Designing a nanobody against the nitrogen regulatory protein PII

The starting design is a 115-residue nanobody that the model cannot place with confidence on its target, the nitrogen regulatory protein PII. All structures and binding effects here are computed estimates, and only experiments could confirm them.

Target sequence: MKLVKAVIRPEKLYDVMKALEKDGFKGITVMDVVGRGKEGGIQVGDKSYDELAKTLIMIAVEDKQVGKVVEIITKYANTGMFGDGKVFVCQLDEVWTIRTKKKELGVA

Starting nanobody: QVQLQESGGGLVQAGGSLRLSCAVSGIISSINFAYWYRQAPGKQRELVAIILRSGRRIYADSAKGRFTISRDNTKNTVYLQMDNLKPEDTAVYYCNALVRNRFYWGQGTQVTVSS

Predicted complex (target, then binder):
């Protein structure tokens, strides 16, 4: 299993989630985050960091599904400009379901 | 069941103001993200404003300086204050919200700005 973490523009979240759900990817976790890229951040007149605001998506997938998930996220989150974000593919050793107190078998 | 109901649309003269409301019912958790979109006849739906869970606000260029998104968590209601309205702002306005990791849409409310 892999854990896919994607940092994307907040305005792209709906299109990305819709596309993931259409292809049967469920169990998506979404977080409101603040990112500082290699550009060193952006200042506006009222000192807002609105352009630094990003959305983090997390989804656990089987290894063979990673390519499809990354394809969907990059397709629907892309603008072609700096600040589009990144997709991180992480090894996922274990998943435990809190309600059942059981380790998932890693089959999908 | 989560339901979104927009209100506050109508006919207004150019230069006027309207406040749209999006009441979210049937929730047992907070609204994470809320969006206002609009769609004029024959055009693609476009983003107007976002309010993030943190309270940060993001505006499309067409709305910046004239529109203000806000939220009242005690009433589970999202607002769009629209000032200095122009005929180009005529559209159906849709509320869209992320609740428990699912997006929900309202039915839309018509805003018509006459010259």
């Amino acid at each position: 299993m892999k854990l896919v973490k994607a940092v994307i523009r907040p305005e792209k979240l709906y299109d990305v989630m819709k596309a993931l759900e259409k292809d049967g990817f469920k169990g998506i976790t979404v977080m409101d985050v603040v990112g500082r890229g290699k550009e060193g951040g952006i200042q506006v007149g009222d000192k807002s960091y609105d352009e630094l605001a990003k959305t983090l998506i997390m989804i656990a997938v089987e290894d063979k599904q990673v390519g499809k998930v990354v394809e969907i996220i990059t397709k629907y989150a892309n603008t072609g400009m700096f600040g589009d974000g990144k997709v991180f593919v992480c090894q996922l050793d274990e998943v435990w379901t809190i309600r059942t107190k059981k380790k998932e078998l890693g089959v999908a | 069941q989560v339901q979104l109901q927009e209100s506050g649309g109508g006919l207004v003269q150019a230069g006027g103001s309207l406040r749209l409301s999006c009441a979210v019912s049937g929730i047992i958790s907070s609204i994470n993200f809320a969006y206002w979109y609009r769609q004029a006849p024959g055009k693609q739906r476009e983003l107007v404003a976002i309010i993030l869970r943190s309270g940060r606000r993001i505006y499309a260029d067409s709305a910046k300086g004239r529109f203000t998104i806000s939220r009242d968590n005690t009433k589970n209601t999202v607002y769009l204050q629209m000032d200095n309205l122009k005929p180009e702002d005529t559209a159906v306005y849709y509320c869209n919200a992320l609740v428990r990791n699912r997006f929900y849409w309202g039915q839309g409310t018509q805003v018509t700005v006459s010259s």

Residues are numbered sequentially along each chain, not by an antibody scheme. Every substitution is in the nanobody, usually in its binding loops, CDR1, CDR2 and CDR3. Each variant is built on and compared with the running best, initially the starting design.

1. What does R57→K do in CDR2, where the arginine has no reliable contacts yet? Predicted affinity is about the same, and the starting design stays. The nanobody still has no settled position, so exchanging one positive side chain for another seems to matter little.

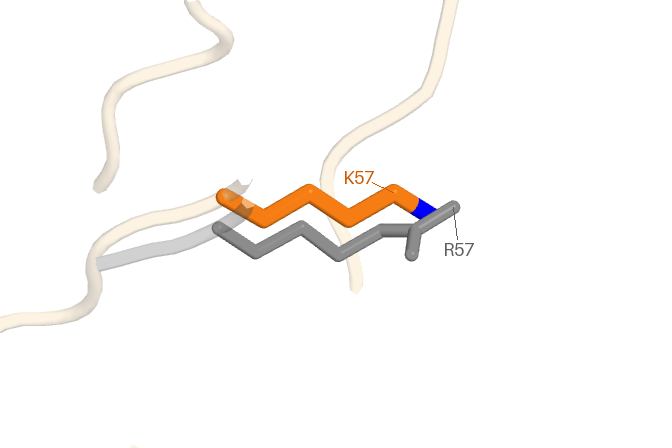
R57→K, with no target residue near enough to draw; close-ups show the old side chain in gray, the new in orange and target residues in blue. Only one of the repeated predictions is pictured each time, with dashes for its possible hydrogen bonds; the description keeps to bonds found in a majority of the models.

2. How about L52→H, at another CDR2 residue with no established partner? This variant is less likely to bind, by the model, and is set aside. Histidine is more polar than leucine and may suit the spot less well, but the placement remains too uncertain for contacts to tell us.

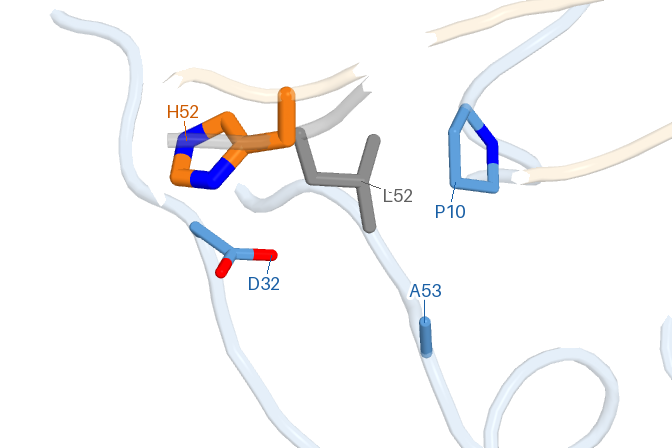
L52→H beside target residues P10, D32 and A53.

3. What happens with L52→M + R53→Y, at CDR2 neighbors that both lack defined contacts? Predicted affinity is higher, and this becomes the running best. The nanobody now takes a definite position: M52 rests against the target's P10 and D32, and the backbone of Y53 hydrogen-bonds to D32. Flexible methionine may fit well against the proline ring, but the substitutions arrive together, so neither can take the credit alone.

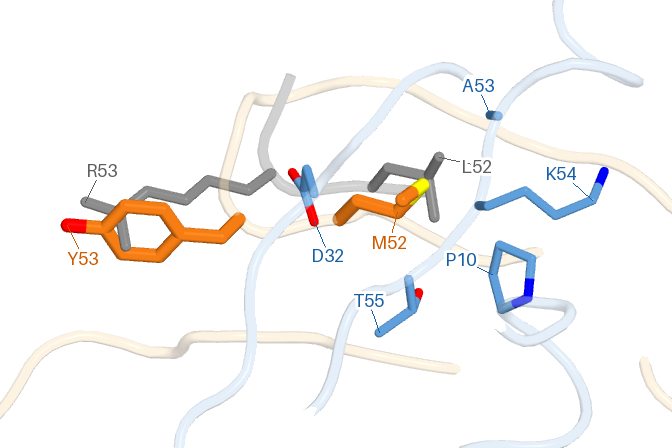
L52→M + R53→Y with target residues P10, D32, A53, K54 and T55.

4. In CDR2, S54 sits against the target's D32 and hydrogen-bonds to it through both backbone and side chain, while I58 leans on the target's P10. What follows from S54→E + I58→W? The modelled interaction gets weaker, and the variant is dropped. The model can no longer place the nanobody reliably. Glutamate may repel D32, tryptophan may crowd P10, or both.

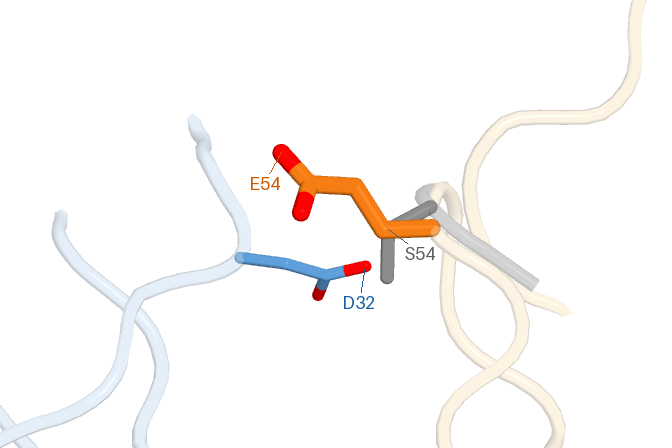
S54→E beside the target's D32.

5. M52 lies against the target's P10 and D32, R57 grazes its D50, and R102 in CDR3 has no lasting partner. Where does M52→L + R57→Y + R102→K lead? Together they are predicted to diminish binding, so none is kept. The placement turns uncertain again. Losing methionine's fit is a plausible cause, though the other substitutions could contribute.

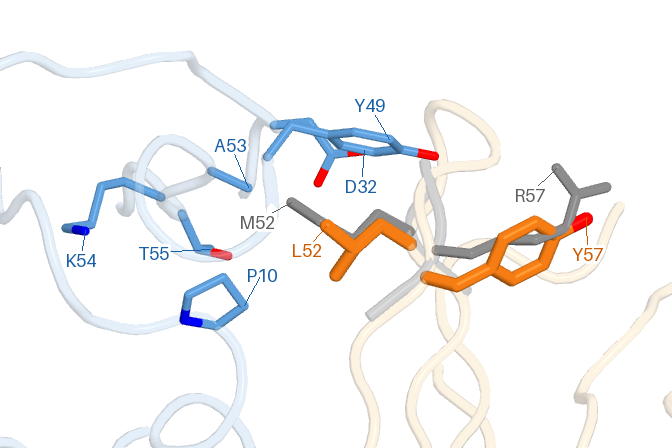
M52→L + R57→Y with target residues P10, D32, Y49, A53, K54 and T55.

6. N101 in CDR3 hydrogen-bonds to the backbone of the target's I28. What is the effect of N101→M? The modelled interaction gets stronger, and M101 is carried forward. Methionine gives up that bond and settles against V30, on a target strand. In CDR1, F33 trades the target's V30 for P10, while Y35 gains contact with E11 and a hydrogen bond to the backbone of Y14. Covering nonpolar V30, together with this adjustment, probably outweighs the lost bond.

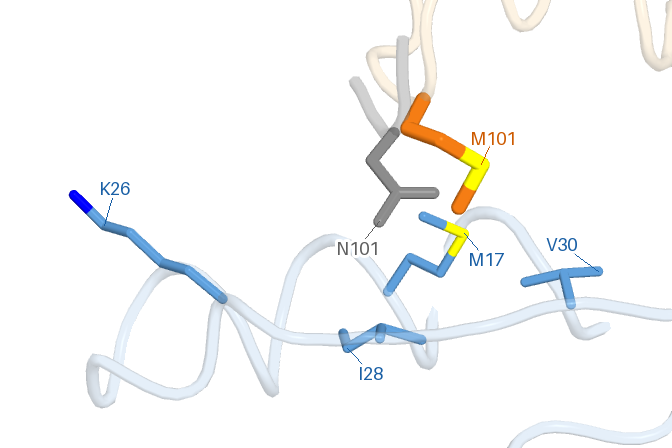
N101→M among target residues M17, K26, I28 and V30.

7. F33 now presses against the target's P10 and L13, and R56 in CDR2 against its A53. How does F33→G + R56→D fare? Predicted affinity is far lower, and the variant is discarded. No dependable pose survives. Glycine removes the whole ring from a nonpolar patch, a likely cause, although the charge reversal at 56 cannot be ruled out.

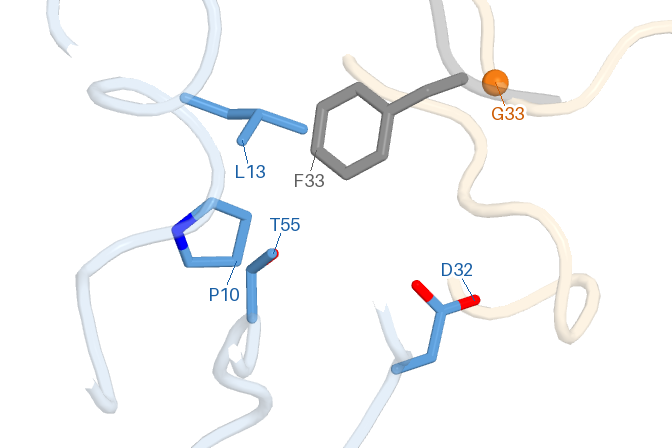
F33→G with target residues P10, L13, D32 and T55.

8. What does R56→V make of the arginine's contact with the target's A53? The modelled interaction is about as strong as before, and the running best keeps R56. Valine only brushes A53, while the nanobody's K64 gains a salt bridge to the target's D50. These changes may offset each other, or the position may simply contribute little.

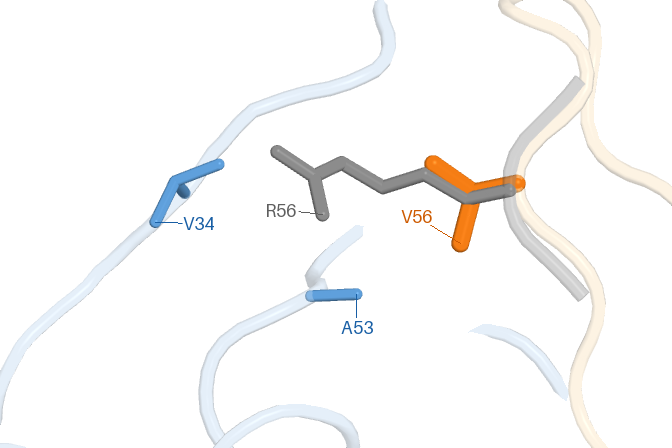
R56→V near target residues V34 and A53.

9. With F33 still against the target's P10 and L13, what comes of F33→L? The nanobody is less likely to bind, by the model, so F33 stays. Leucine loses P10 and scarcely reaches L13, and the nanobody's Y35 lets go of the target's Y14. Leucine is nonpolar too, but apparently too small to fill the ring's space.

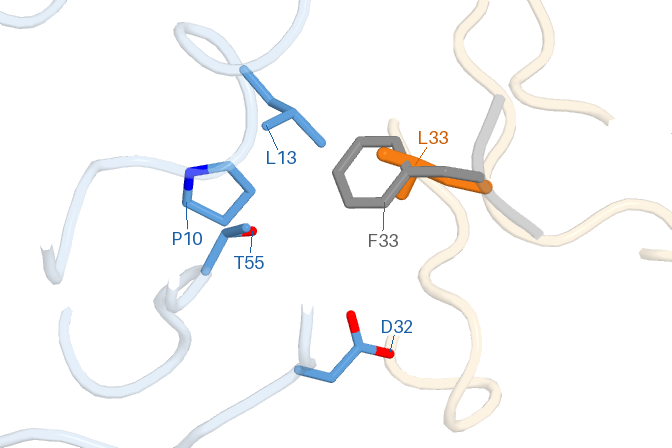
F33→L with target residues P10, L13, D32 and T55.

10. M101 covers the target's V30. What about M101→T? This substitution is predicted to diminish binding and is not kept. Threonine loses V30 and makes only glancing contact with the target's M17. Since polar asparagine also trails methionine here, the site seems to favor a long, nonpolar side chain.

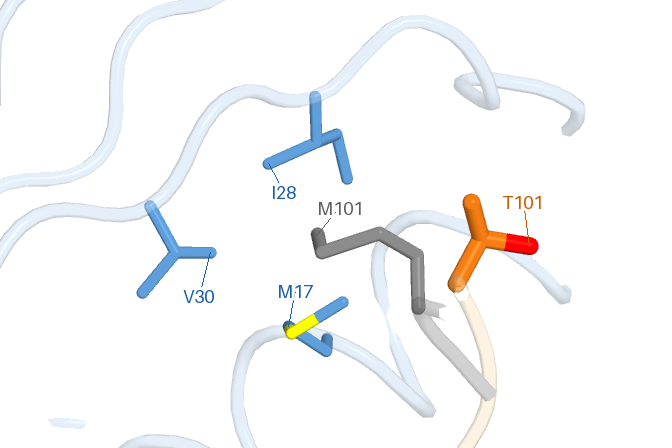
M101→T near target residues M17, I28 and V30.

11. How does F33→Y, which adds a hydroxyl to the ring touching the target's P10 and L13, compare? Predicted affinity is higher, and Y33 joins the running best. The ring leaves P10, keeps L13 and meets D32, and the tyrosine hydrogen-bonds to the target's D32 and T55. These bonds probably explain the gain, which comes even though the nanobody's Y35 loses its contacts with the target's E11 and Y14.

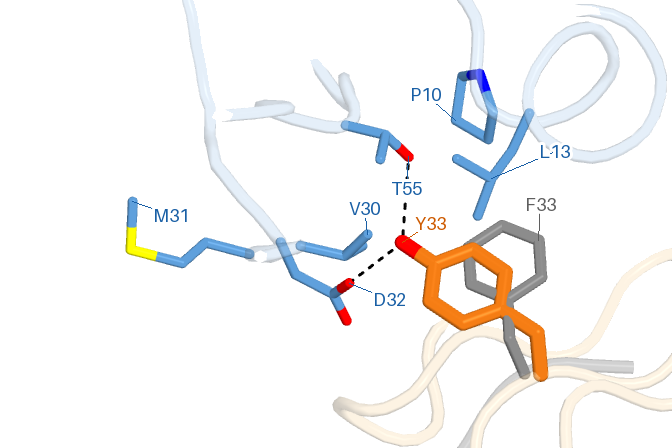
F33→Y among target residues P10, L13, V30, M31, D32 and T55.

12. Y33 lies against the target's L13 and D32 and hydrogen-bonds to D32 and T55. What does Y33→W bring? The modelled interaction gets much weaker, and tyrosine stays. Tryptophan touches L13, V30, M31 and D32 and still bonds to D32, but not to T55. That lost bond and the strain of fitting a larger ring may be responsible; touching more of the target need not mean fitting it better.

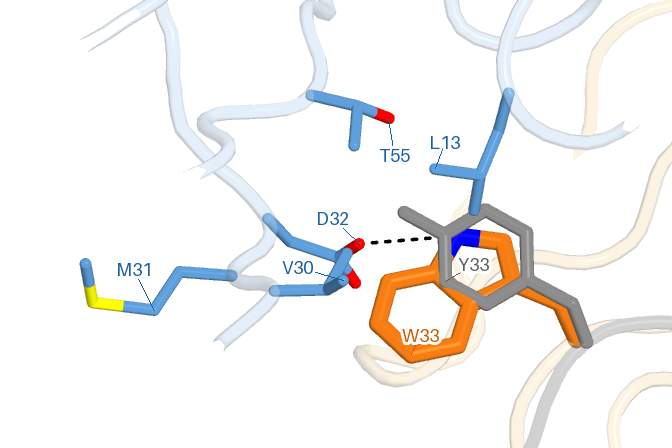
Y33→W among target residues L13, V30, M31, D32 and T55.

13. In the current running best, R56 just skims the target's V34, Y49 and A53. What does R56→V do in this setting? Predicted affinity is essentially unchanged, and the substitution is not adopted. Valine keeps only a light touch on A53, suggesting that arginine's faint contacts add little.

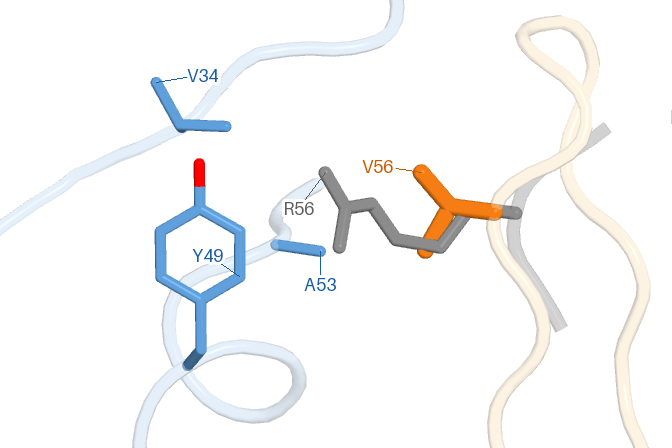
R56→V near target residues V34, Y49 and A53.

14. G55 in CDR2 and R102 in CDR3 have no steady partners, and R56 has only those faint contacts. What is the result of G55→D + R56→V + R102→E? The combination is predicted to boost binding and becomes the running best. D55 finds no partner, V56 grazes the target's D50 and A53, and E102 sits near the target's E21, a like charge. These contacts do not explain the gain. R56→V alone changes little, which points toward the other substitutions or their combination.

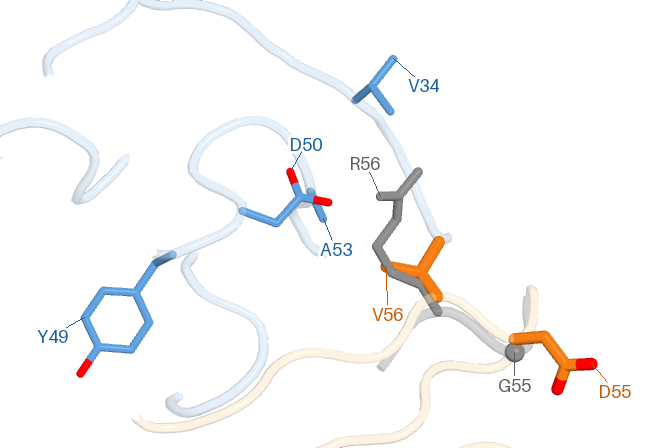
G55→D + R56→V near target residues V34, Y49, D50 and A53.

15. Y33 retains its contact with the target's L13 and its bonds to D32 and T55. How does Y33→L turn out? The variant is far less likely to bind, by the model, and is set aside. Only a slight contact with L13 remains. Leucine lacks both ring and hydroxyl, which probably explains why it costs more here than when it replaces phenylalanine.

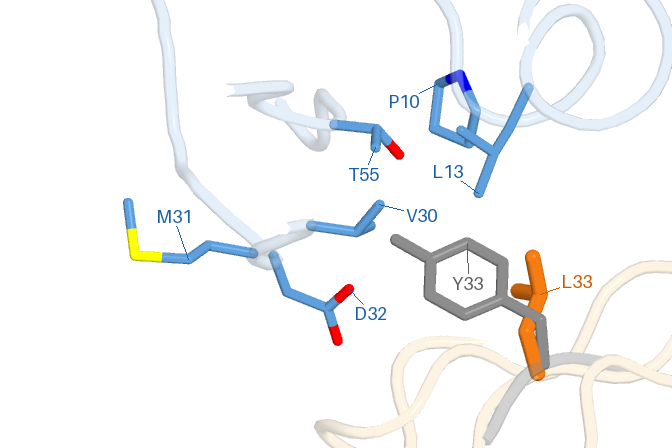
Y33→L among target residues P10, L13, V30, M31, D32 and T55.

16. And Y33→L + Y53→D, which changes that same tyrosine along with one whose backbone bonds to the target's D32? Predicted affinity is much lower, and neither is kept. L33 again hardly reaches the target's L13, while D53 preserves the backbone bond, which needs no particular side chain. Y33→L alone causes a large drop, so we learn little about aspartate at 53.

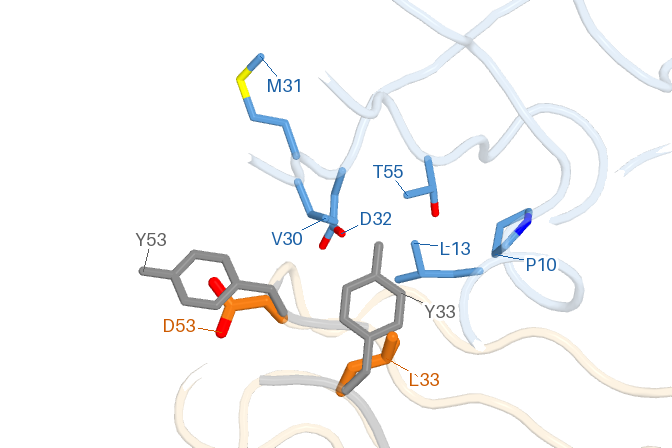
Y33→L + Y53→D with target residues P10, L13, V30, M31, D32 and T55.

17. M52 spans the target's P10 and D32. What happens with M52→N? The modelled interaction gets far weaker, so methionine remains. Asparagine still meets D32 but loses P10. A shorter, polar side chain seems poorly suited to covering the proline ring.

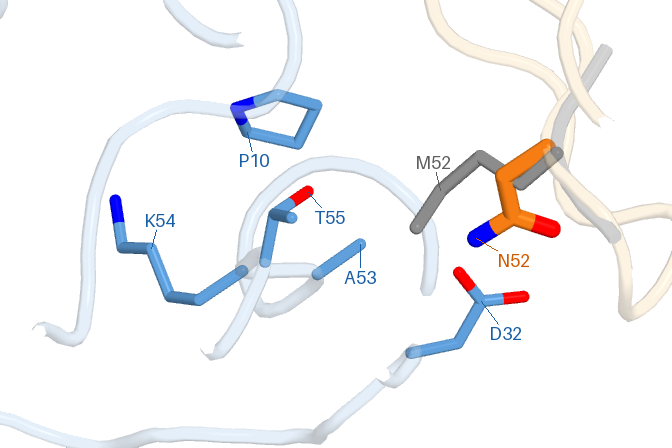
M52→N with target residues P10, D32, A53, K54 and T55.

18. F103 in CDR3 nestles against L13, Y14 and M17 on a target helix. What does F103→Y do? It is predicted to diminish binding, and F103 stays. Tyrosine keeps Y14 and M17 but loses L13, and the nanobody's Y35 loses a hydrogen bond to the backbone of the target's P10. Unlike the hydroxyl at 33, this one gains no bonding partner and may push the ring out of place.

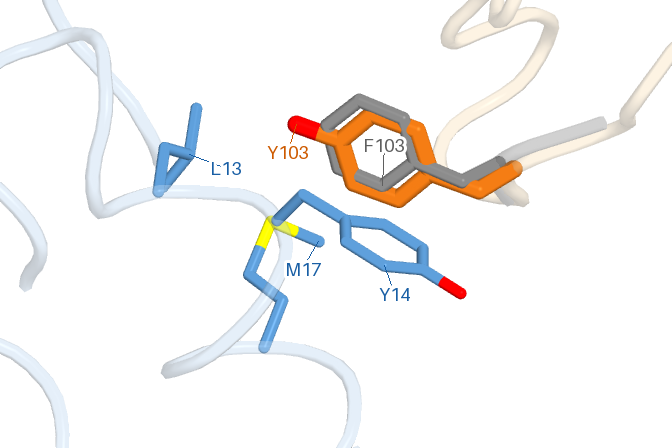
F103→Y against target residues L13, Y14 and M17.

19. M52 contacts the target's P10 and D32, while N96 in CDR3 lightly touches its Y14. How does M52→V + N96→Y fare? Predicted affinity is far lower, and the running best stands. V52 keeps D32 but loses P10. Y96 lies against the target's Y14, while the nanobody's framework residue W105 loses its hydrogen bond to Y14. Valine's short reach, crowding by the new tyrosine, or both could be responsible.

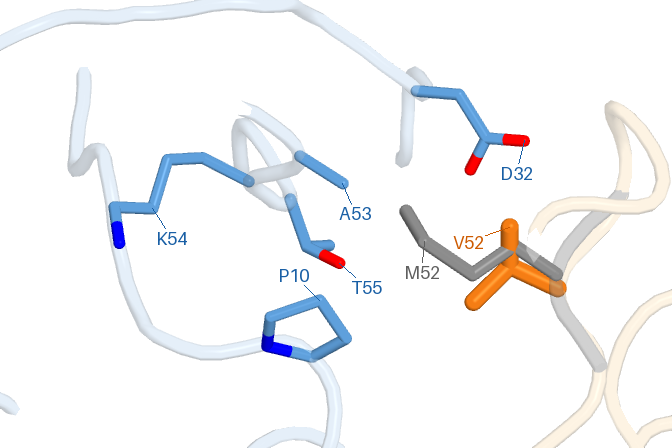
M52→V with target residues P10, D32, A53, K54 and T55.

The overall best is variant 14, which carries F33→Y + L52→M + R53→Y + G55→D + R56→V + N101→M + R102→E. Its predicted affinity is far higher than the starting design's, and the model has moderate confidence in its interface.

Final nanobody: QVQLQESGGGLVQAGGSLRLSCAVSGIISSINYAYWYRQAPGKQRELVAIIMYSDVRIYADSAKGRFTISRDNTKNTVYLQMDNLKPEDTAVYYCNALVRMEFYWGQGTQVTVSS

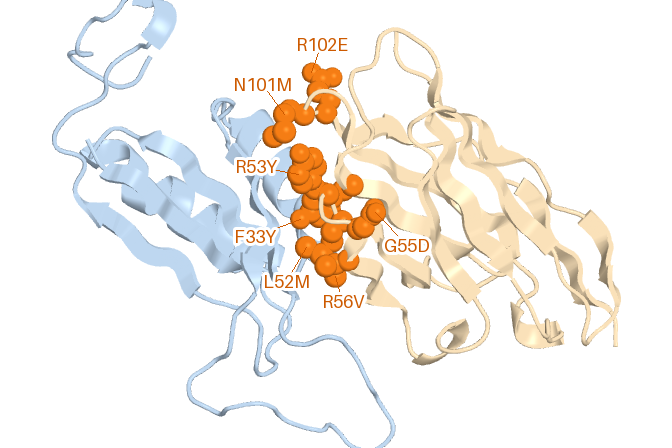
The final complex, with the target in pale blue, the nanobody in pale orange and side chains that differ from the start as orange spheres.

What does this target want from a binder? The predictions favor hydrogen bonds around its D32, flanked by well-fitted nonpolar contacts. Tyrosine is the preferred residue at nanobody position 33, with a ring for the target's L13 and a hydroxyl for D32 and T55. The nanobody's S54 and the backbone of Y53 also bond to D32.

The target's P10 is covered by the nanobody's I50, M52 and I58, and its backbone bonds to Y35. Long, flexible methionine is favored at 52, and again at 101, over the target's V30. Along the target helix, the model prefers phenylalanine at 103 against L13, Y14 and M17, with W105 touching and bonding to Y14.

The predictions argue against leucine or tryptophan at 33, short or polar residues at 52 and 101, and a hydroxyl at 103. Glycine at 33, glutamate at 54, tryptophan at 58 and tyrosine at 96 are suspect, though each appears only in combination. Position 56 accepts arginine or valine, and the acidic residues at 55 and 102 belong to the favored design without any contact that explains why.